# Designing a minibinder against an algal SUMO

How do you grip a protein surface that is rich in positive charge? Lysine and arginine side chains are long and flexible. Their tips can pair with acids, while their stems offer hydrocarbon to pack against. The site considered here mixed such residues with small hydrophobic ones across a helix, strands and loops. It belonged to the small ubiquitin-related modifier (SUMO) of an alga in the Closterium peracerosum-strigosum-littorale complex.

Target: MAEGKQAKVEAITLKVVAQDGTEVSFKVKPKTKFSKLFQAYSDRKGFKLDTMRFLYHGDRVLGDNTPAELGIEDNDHIEVMVEQLGGGRHSQQQYLVR

Starting binder: MLEEIKEIREYYEKLYNRVYDIMLDRAGELSDRQMAILTYIFDVLHDFIDKLEEIEEELEEEQ

Modelled complex:
């Protein structure tokens, strides 16, 4: 629906999905750096940012990326891998991408 | 009249952007209920801006 180039208020819904299937949805503008989204998620869940890894279609998403750069569409999922509650730095293969 | 409508739209765009910033910058301070309400407000502001744009397009086409 981008009929005019006046779509200056476009935001998409991104669903951050944890390993246990729980979701948190955010409105994110296409040019917002993911570092803001990751921090917002970290703040809501109470996990430390450095214990989380975020993936889009299996590829790691970095804080300097934006939805526009990755071609992310409305209602797409971002998967998050987190360490166990309690903040341990224990990594599990399935949950951390190195 | 076109210019007056554009000024209203621009004002609402500023409000839209401020609500956006609150939802992201204050995410840890907001309850699930408060976030849902702000998300609703965000969506309403978006729709309102779109409707103002529709009026602007119609006024421009009448030229």
């Amino acid at each position: 629906m981008a009929e005019g180039k006046q779509a200056k208020v476009e935001a998409i819904t991104l669903k951050v999905v944890a390993q246990d299937g729980t979701e948190v949805s955010f409105k994110v503008k296409p040019k917002t750096k993911f570092s803001k989204l990751f921090q917002a998620y970290s703040d809501r869940k109470g996990f430390k940012l450095d214990t989380m890894r975020f993936l889009y279609h299996g590829d790691r998403v970095l804080g300097d990326n934006t939805p526009a750069e990755l071609g992310i569409e409305d209602n797409d999922h971002i998967e998050v891998m987190v360490e166990q509650l309690g903040g341990g730095r224990h990594s599990q293969q399935q949950y951390l991408v190195r | 009249m076109l210019e007056e409508i554009k000024e209203i739209r621009e004002y609402y765009e500023k409000l839209y952007n401020r609500v956006y910033d609150i939802m992201l910058d204050r995410a840890g301070e907001l309850s699930d209920r408060q976030m849902a309400i702000l998300t609703y407000i965000f969506d309403v502001l978006h729709d309102f801006i779109d409707k103002l744009e529709e009026i602007e397009e119609e006024l421009e086409e009448e030229q």

All structures and outcomes here were computed, so they are predictions of binding and not measurements.

The binder had 63 residues and presented two helices. On the first, Tyr16 lay against target Val9, Tyr20 against Val28 and Lys29, and Leu24 and Asp25 met Lys36. Around the turn, binder Ala27, Leu30, Asp32 and Met35 gathered at target Arg44. The second helix ran back past target Lys27, Ala11 and Val9. Each candidate was made from the running best and compared with it.

## E53Y

The first candidate, E53Y, was predicted to bind far worse. Binder Glu53, on the second helix, had only grazed target Gln6. With tyrosine there, the complex had no reliable pose, and so faint an original contact did not explain the loss.

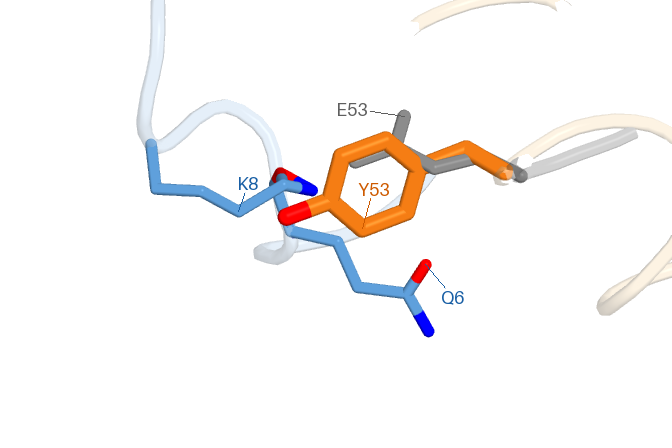
E53Y laid onto the earlier pose near target Gln6 and Lys8, with the old side chain gray, the new one orange and target residues blue. Here and below, any dashes link polar atoms that lie close in one sampled model; the text follows the consensus of the predictions, so the two can differ.

## L24V

With L24V, predicted binding was much weaker. Leu24, on the binder's first helix, had rested against target Lys36, and the variant could not be placed with confidence. Valine is shorter and less comfortable in a helix, so either reach or local shape may have suffered.

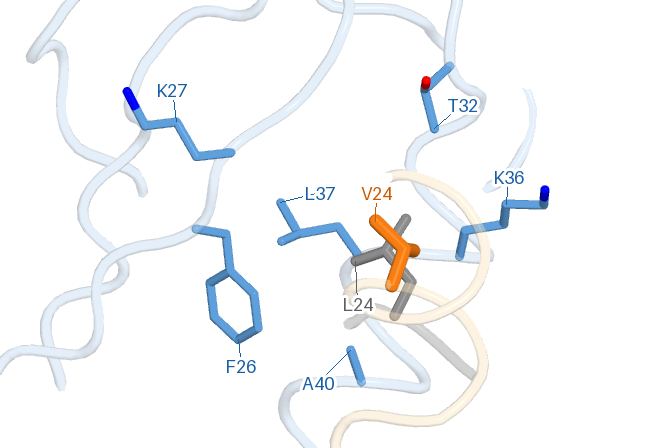
L24V with target Phe26, Lys27, Thr32, Lys36, Leu37 and Ala40.

## R9Y

R9Y made the modelled interaction stronger. Arg9, on the binder's first helix, had hardly reached target Lys8, whereas tyrosine packed against it. In this setting, a neutral ring was plausibly a better neighbor for the lysine than another positive charge. This candidate became the running best.

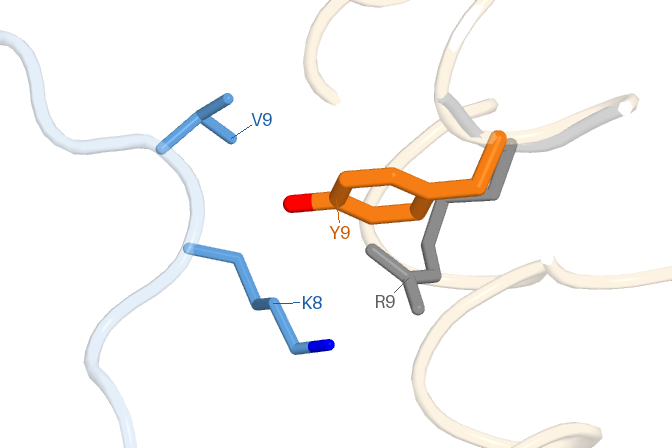
R9Y beside target Lys8 and Val9.

## L24H/E53L

The pair L24H/E53L was predicted to bind much worse. Binder Leu24 had packed against target Lys36, and Glu53 by now lay against Lys8. The candidate put a polar ring at the first position and removed an acid from the second. No dependable pose emerged, and neither mutation could be singled out.

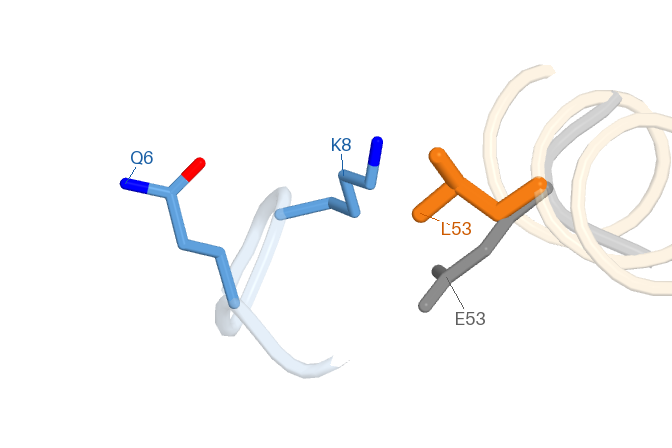
E53L laid onto the earlier pose near target Gln6 and Lys8.

## D43Y

Predicted binding fell sharply with D43Y. Asp43, on the binder's second helix, had formed a salt bridge with target Lys27. Tyrosine offered bulk but no negative charge, and the placement of the binder became uncertain. That suggested the charge pair helped hold this helix in position.

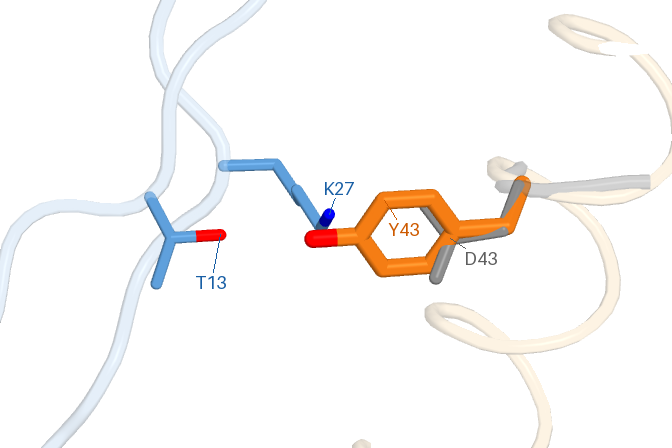
D43Y laid onto the earlier pose with target Thr13 and Lys27.

## D21W/F42W

D21W/F42W left the modelled interaction far weaker. In the running best, binder Asp21 made a salt bridge with target Lys36, and Phe42 sat against Ala11 and Lys27. The candidate had no convincing pose. Lost charge, crowding by the large rings, or both could have been responsible.

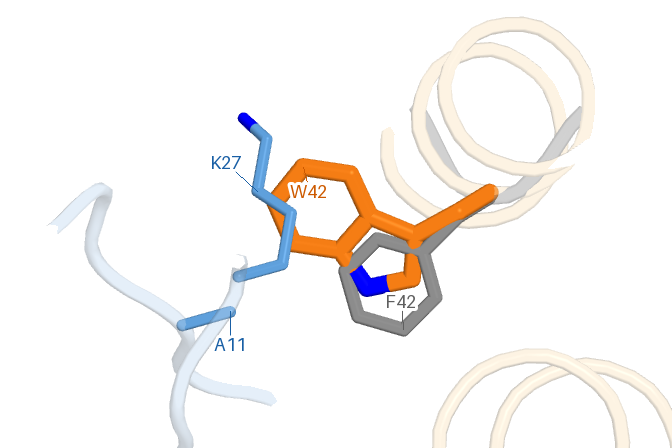
F42W laid onto the earlier pose beside target Ala11 and Lys27.

## Y9F/D21N

For Y9F/D21N, predicted binding was essentially unchanged. Binder Phe9 did not keep the tyrosine's steady contact with target Lys8, while Asn21 replaced the salt bridge to Lys36 with a hydrogen bond. Unless the effects cancelled, neither the hydroxyl at 9 nor the charge at 21 was essential. The running best kept Tyr9 and Asp21.

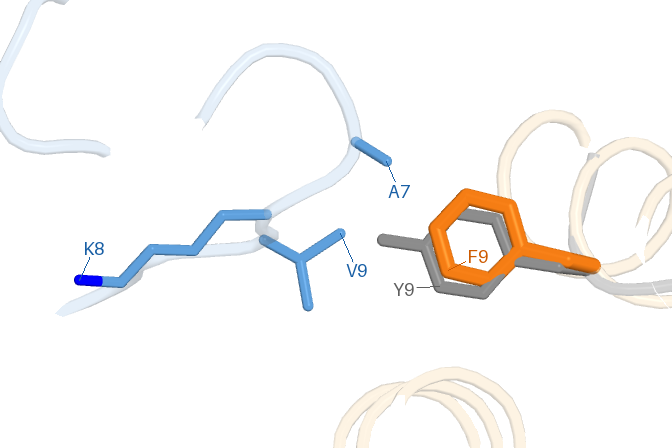
Y9F near target Ala7, Lys8 and Val9.

## T39V

The T39V candidate was predicted to bind far worse. Thr39, on the binder's second helix, had packed against target Lys27, and with valine no trustworthy pose was found. These side chains are nearly the same size, the difference being a hydroxyl swapped for a methyl. Polarity may have mattered, although packing alone did not explain the result.

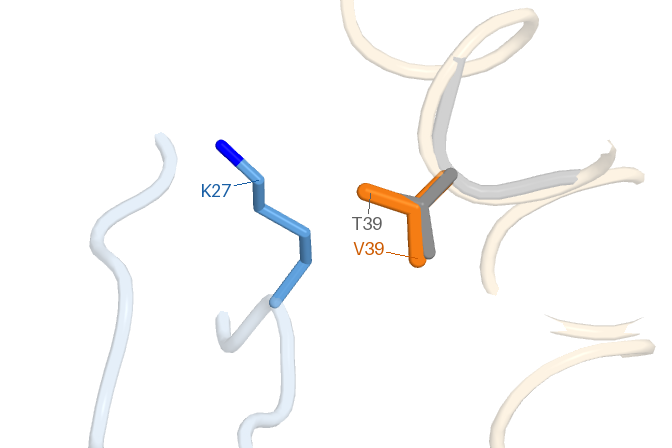
T39V laid onto the earlier pose beside target Lys27.

## L30E

The modelled interaction got much weaker with L30E. Leu30, in the binder's connecting loop, had hydrogen-bonded to target Arg44 through its backbone. An acid near an arginine sounds attractive, yet the variant had no well-defined pose. Perhaps the leucine side chain supported the turn that presented that backbone.

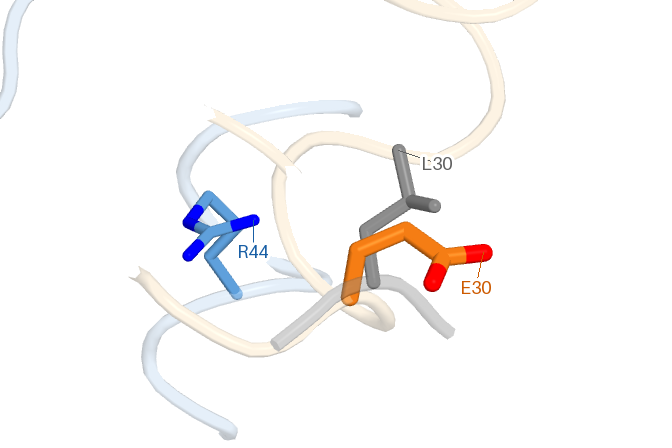
L30E laid onto the earlier pose near target Arg44.

## Y20D

Y20D brought a large drop in predicted binding. Binder Tyr20 had packed on target Val28 and Lys29, and hydrogen-bonded to Thr32 and the Lys29 backbone. Aspartate only brushed Lys27, Val28 and Lys29. Binder Thr39 also lost its packing on Lys27, although Glu13 gained contact with target Val9. A short acid apparently could not replace the ring's surface and reach, even among lysines.

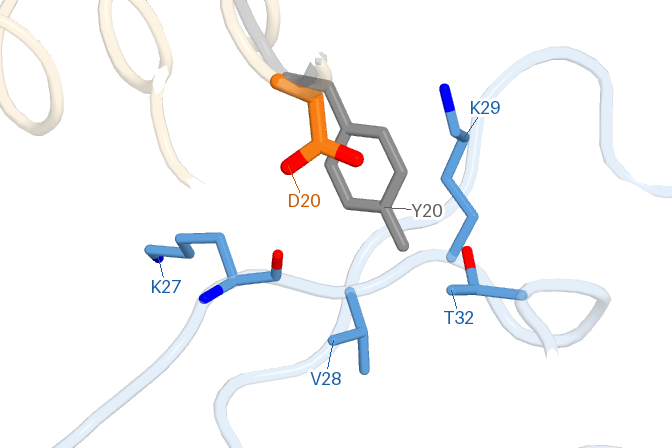
Y20D with target Lys27, Val28, Lys29 and Thr32.

## Y9N/E13L

With Y9N/E13L, the binder was predicted to bind much worse. On its first helix, Tyr9 had lain against target Lys8, while Glu13 just reached Val9. The variant could not be positioned reliably. Losing a ring and an acid near the lysine may both have hurt, but their effects were not separable.

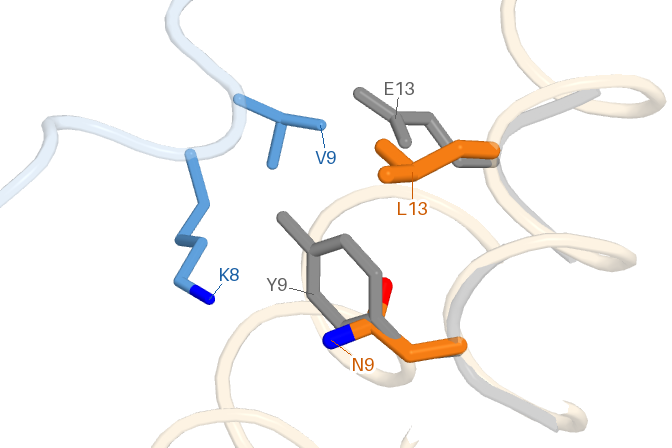
Y9N/E13L laid onto the earlier pose near target Lys8 and Val9.

## D25I

Predicted binding was weaker with D25I. Binder Asp25 had made a salt bridge with target Lys36, whereas isoleucine found no lasting contact. The bridge from binder Asp21 to the same lysine disappeared too. Asp25 may have helped hold the lysine's tip where both acids could reach it.

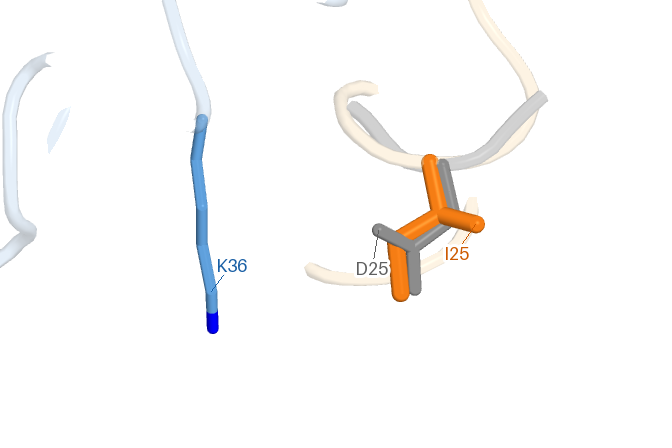
D25I near target Lys36.

## M35F

After M35F, the modelled interaction was stronger. Met35, early in the binder's second helix, had packed against target Arg44. Phenylalanine kept that contact and also reached Phe26, probably because a broad, rigid ring suited both an arginine and an aromatic neighbor. Farther away, binder Glu57 gained contact with target Lys5. The running best now carried R9Y/M35F.

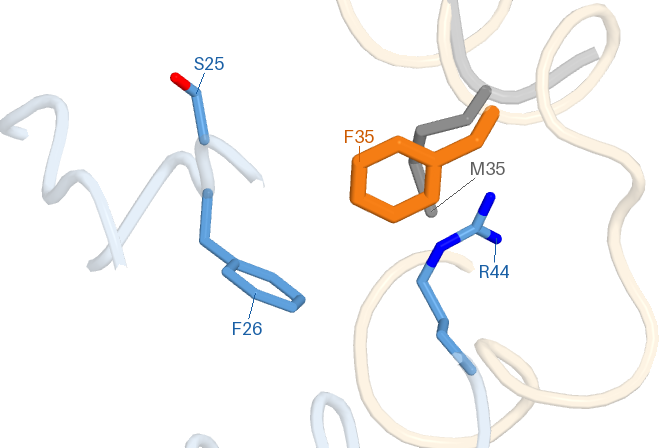
M35F with target Ser25, Phe26 and Arg44.

## Y16W/Y20D

The combination Y16W/Y20D was predicted to bind worse. Binder Trp16 retained the tyrosine's contact with target Val9 and extended to Glu10 and Lys29, while His46 shifted its packing from Val9 to Ala11. Asp20 lay against Lys29 but lacked Tyr20's hydrogen bonds and its contact with Val28. Given the earlier Y20D result, aspartate was the likelier cause, and the value of tryptophan remained unknown.

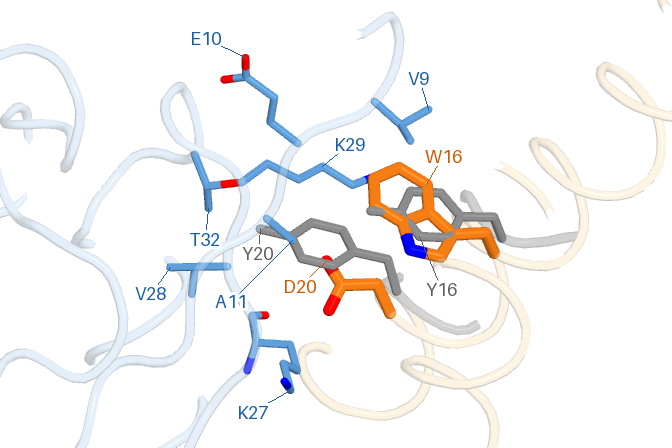
Y16W/Y20D with target Val9, Glu10, Ala11, Lys27, Val28, Lys29 and Thr32.

## H46L

H46L weakened predicted binding. On the binder's second helix, leucine packed against target Val9 and Glu10 just as histidine had, and Tyr16 gained contact with target Lys29. Farther along, however, binder Glu53 lost its hydrogen bond to the Lys8 backbone, Glu56 its salt bridge to Lys8, and Glu57 its packing on Lys5. The polar ring may have helped align this flexible stretch of the target.

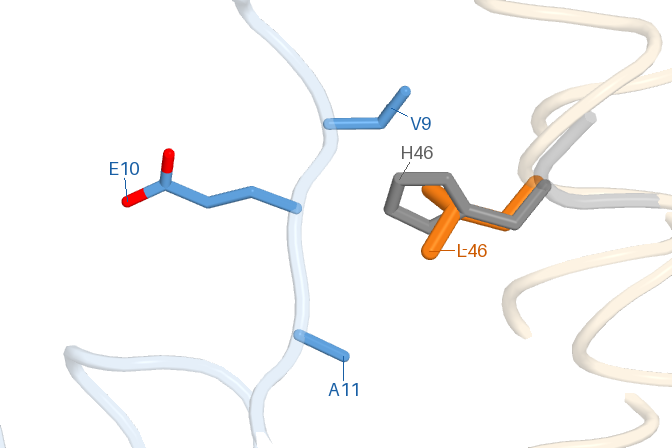
H46L beside target Val9, Glu10 and Ala11.

## D50N/E53Y

The D50N/E53Y candidate was predicted to bind better. Binder Asp50 had scarcely met target Val9, but asparagine hydrogen-bonded to its backbone and packed on Lys8. Tyr53 gave up the glutamate's hydrogen bond to the Lys8 backbone, while extending its packing from Ala7 and Lys8 to Gln6.

The surroundings rearranged as well. Binder Tyr9 moved from target Lys8 to Gln6, and binder Lys6 gained packing and a backbone hydrogen bond with Gln6. Binder Glu56 and Glu57 lost their contacts with Lys8 and Lys5.

Recall that E53Y alone had greatly weakened predicted binding in the starting design. Asn50, the intervening mutations, or both may have made the ring acceptable. The pair joined the running best, with the credit undivided.

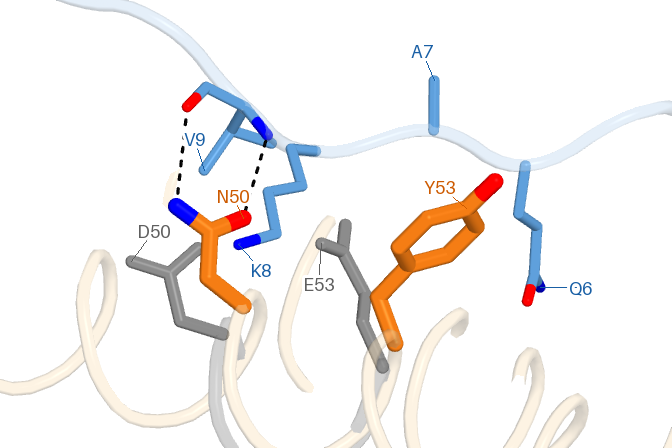
D50N/E53Y with target Gln6, Ala7, Lys8 and Val9.

## Y9K/Y53E

With Y9K/Y53E, the modelled interaction got weaker. Binder Tyr9 had packed on target Gln6 and hydrogen-bonded to the Ala7 backbone; lysine instead put a positive charge close to target Lys8. Glu53 held none of the tyrosine's contacts with Gln6, Ala7 and Lys8. Binder Lys6 also let go of Gln6, and Leu24 of target Phe26. Repulsion and lost packing could both have contributed.

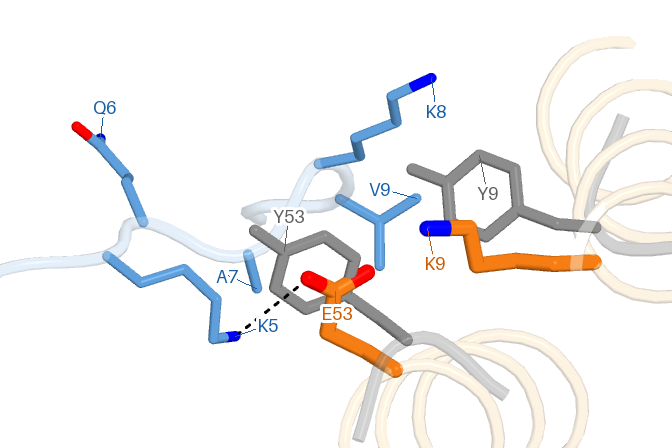
Y9K/Y53E with target Lys5, Gln6, Ala7, Lys8 and Val9.

## Y9R

Y9R left predicted binding about where it was. Binder Arg9 made no steady contact in place of those Tyr9 had with target Gln6 and Ala7. The Lys6 and Leu24 contacts lost in the previous candidate vanished again, while binder Glu13 gained packing on target Val9. The earlier advantage of tyrosine therefore seemed to depend on its surroundings, perhaps mattering less once Asn50 and Tyr53 held this loop. The running best kept Tyr9.

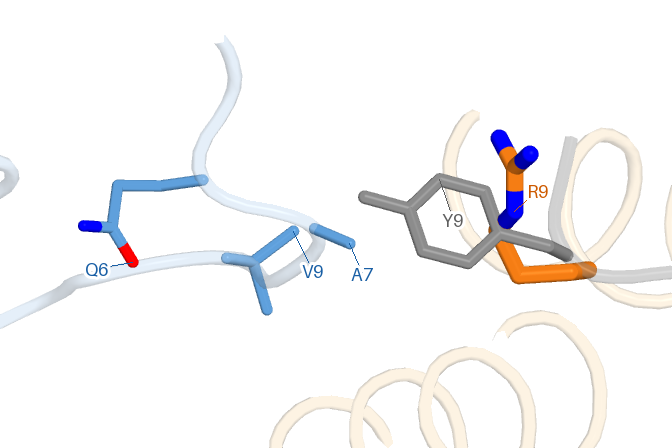
Y9R near target Gln6, Ala7 and Val9.

## The final design

The best design overall carried R9Y/M35F/D50N/E53Y. It had a confidently modelled interface and was predicted to bind far better than the starting binder.

Final binder: MLEEIKEIYEYYEKLYNRVYDIMLDRAGELSDRQFAILTYIFDVLHDFINKLYEIEEELEEEQ

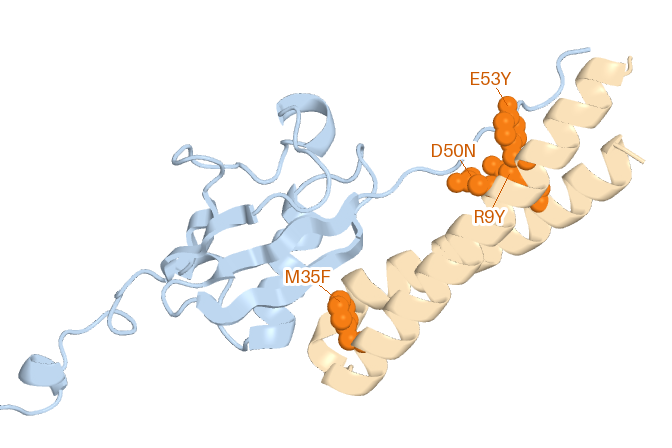
The whole final complex, with the target pale blue, the binder pale orange and the side chains that differ from the start as orange spheres.

## What this target wants from a binder

The predictions favored acids placed where they could pair with the target's lysines: binder Asp43 at Lys27 and Asp25 at Lys36. A neutral amide seemed acceptable at position 21. Binder Asp32 also paired with target Arg44, although it was never varied.

Among those charges, the predictions favored shape and packing. Binder position 20 suited tyrosine, which covered target Val28 and Lys29 and hydrogen-bonded to Thr32. Position 35 suited phenylalanine, against Phe26 and Arg44. Leu24, Leu30 and Thr39 were best left alone, and at 24 and 39 even conservative replacements were costly.

Along the target's loop from Gln6 to Ala11, the models preferred side chains that could both pack and hydrogen-bond: binder His46, and Asn50 together with Tyr53. Tyr9 helped early but was dispensable later.

The changes to avoid, by these predictions, were replacing the acids at 25 and 43 with hydrophobic groups, and putting acids at 20 or 30 simply because positive charge lay nearby. Rings were favored only where their neighbors suited them, as the contrasting outcomes with Tyr53 suggested.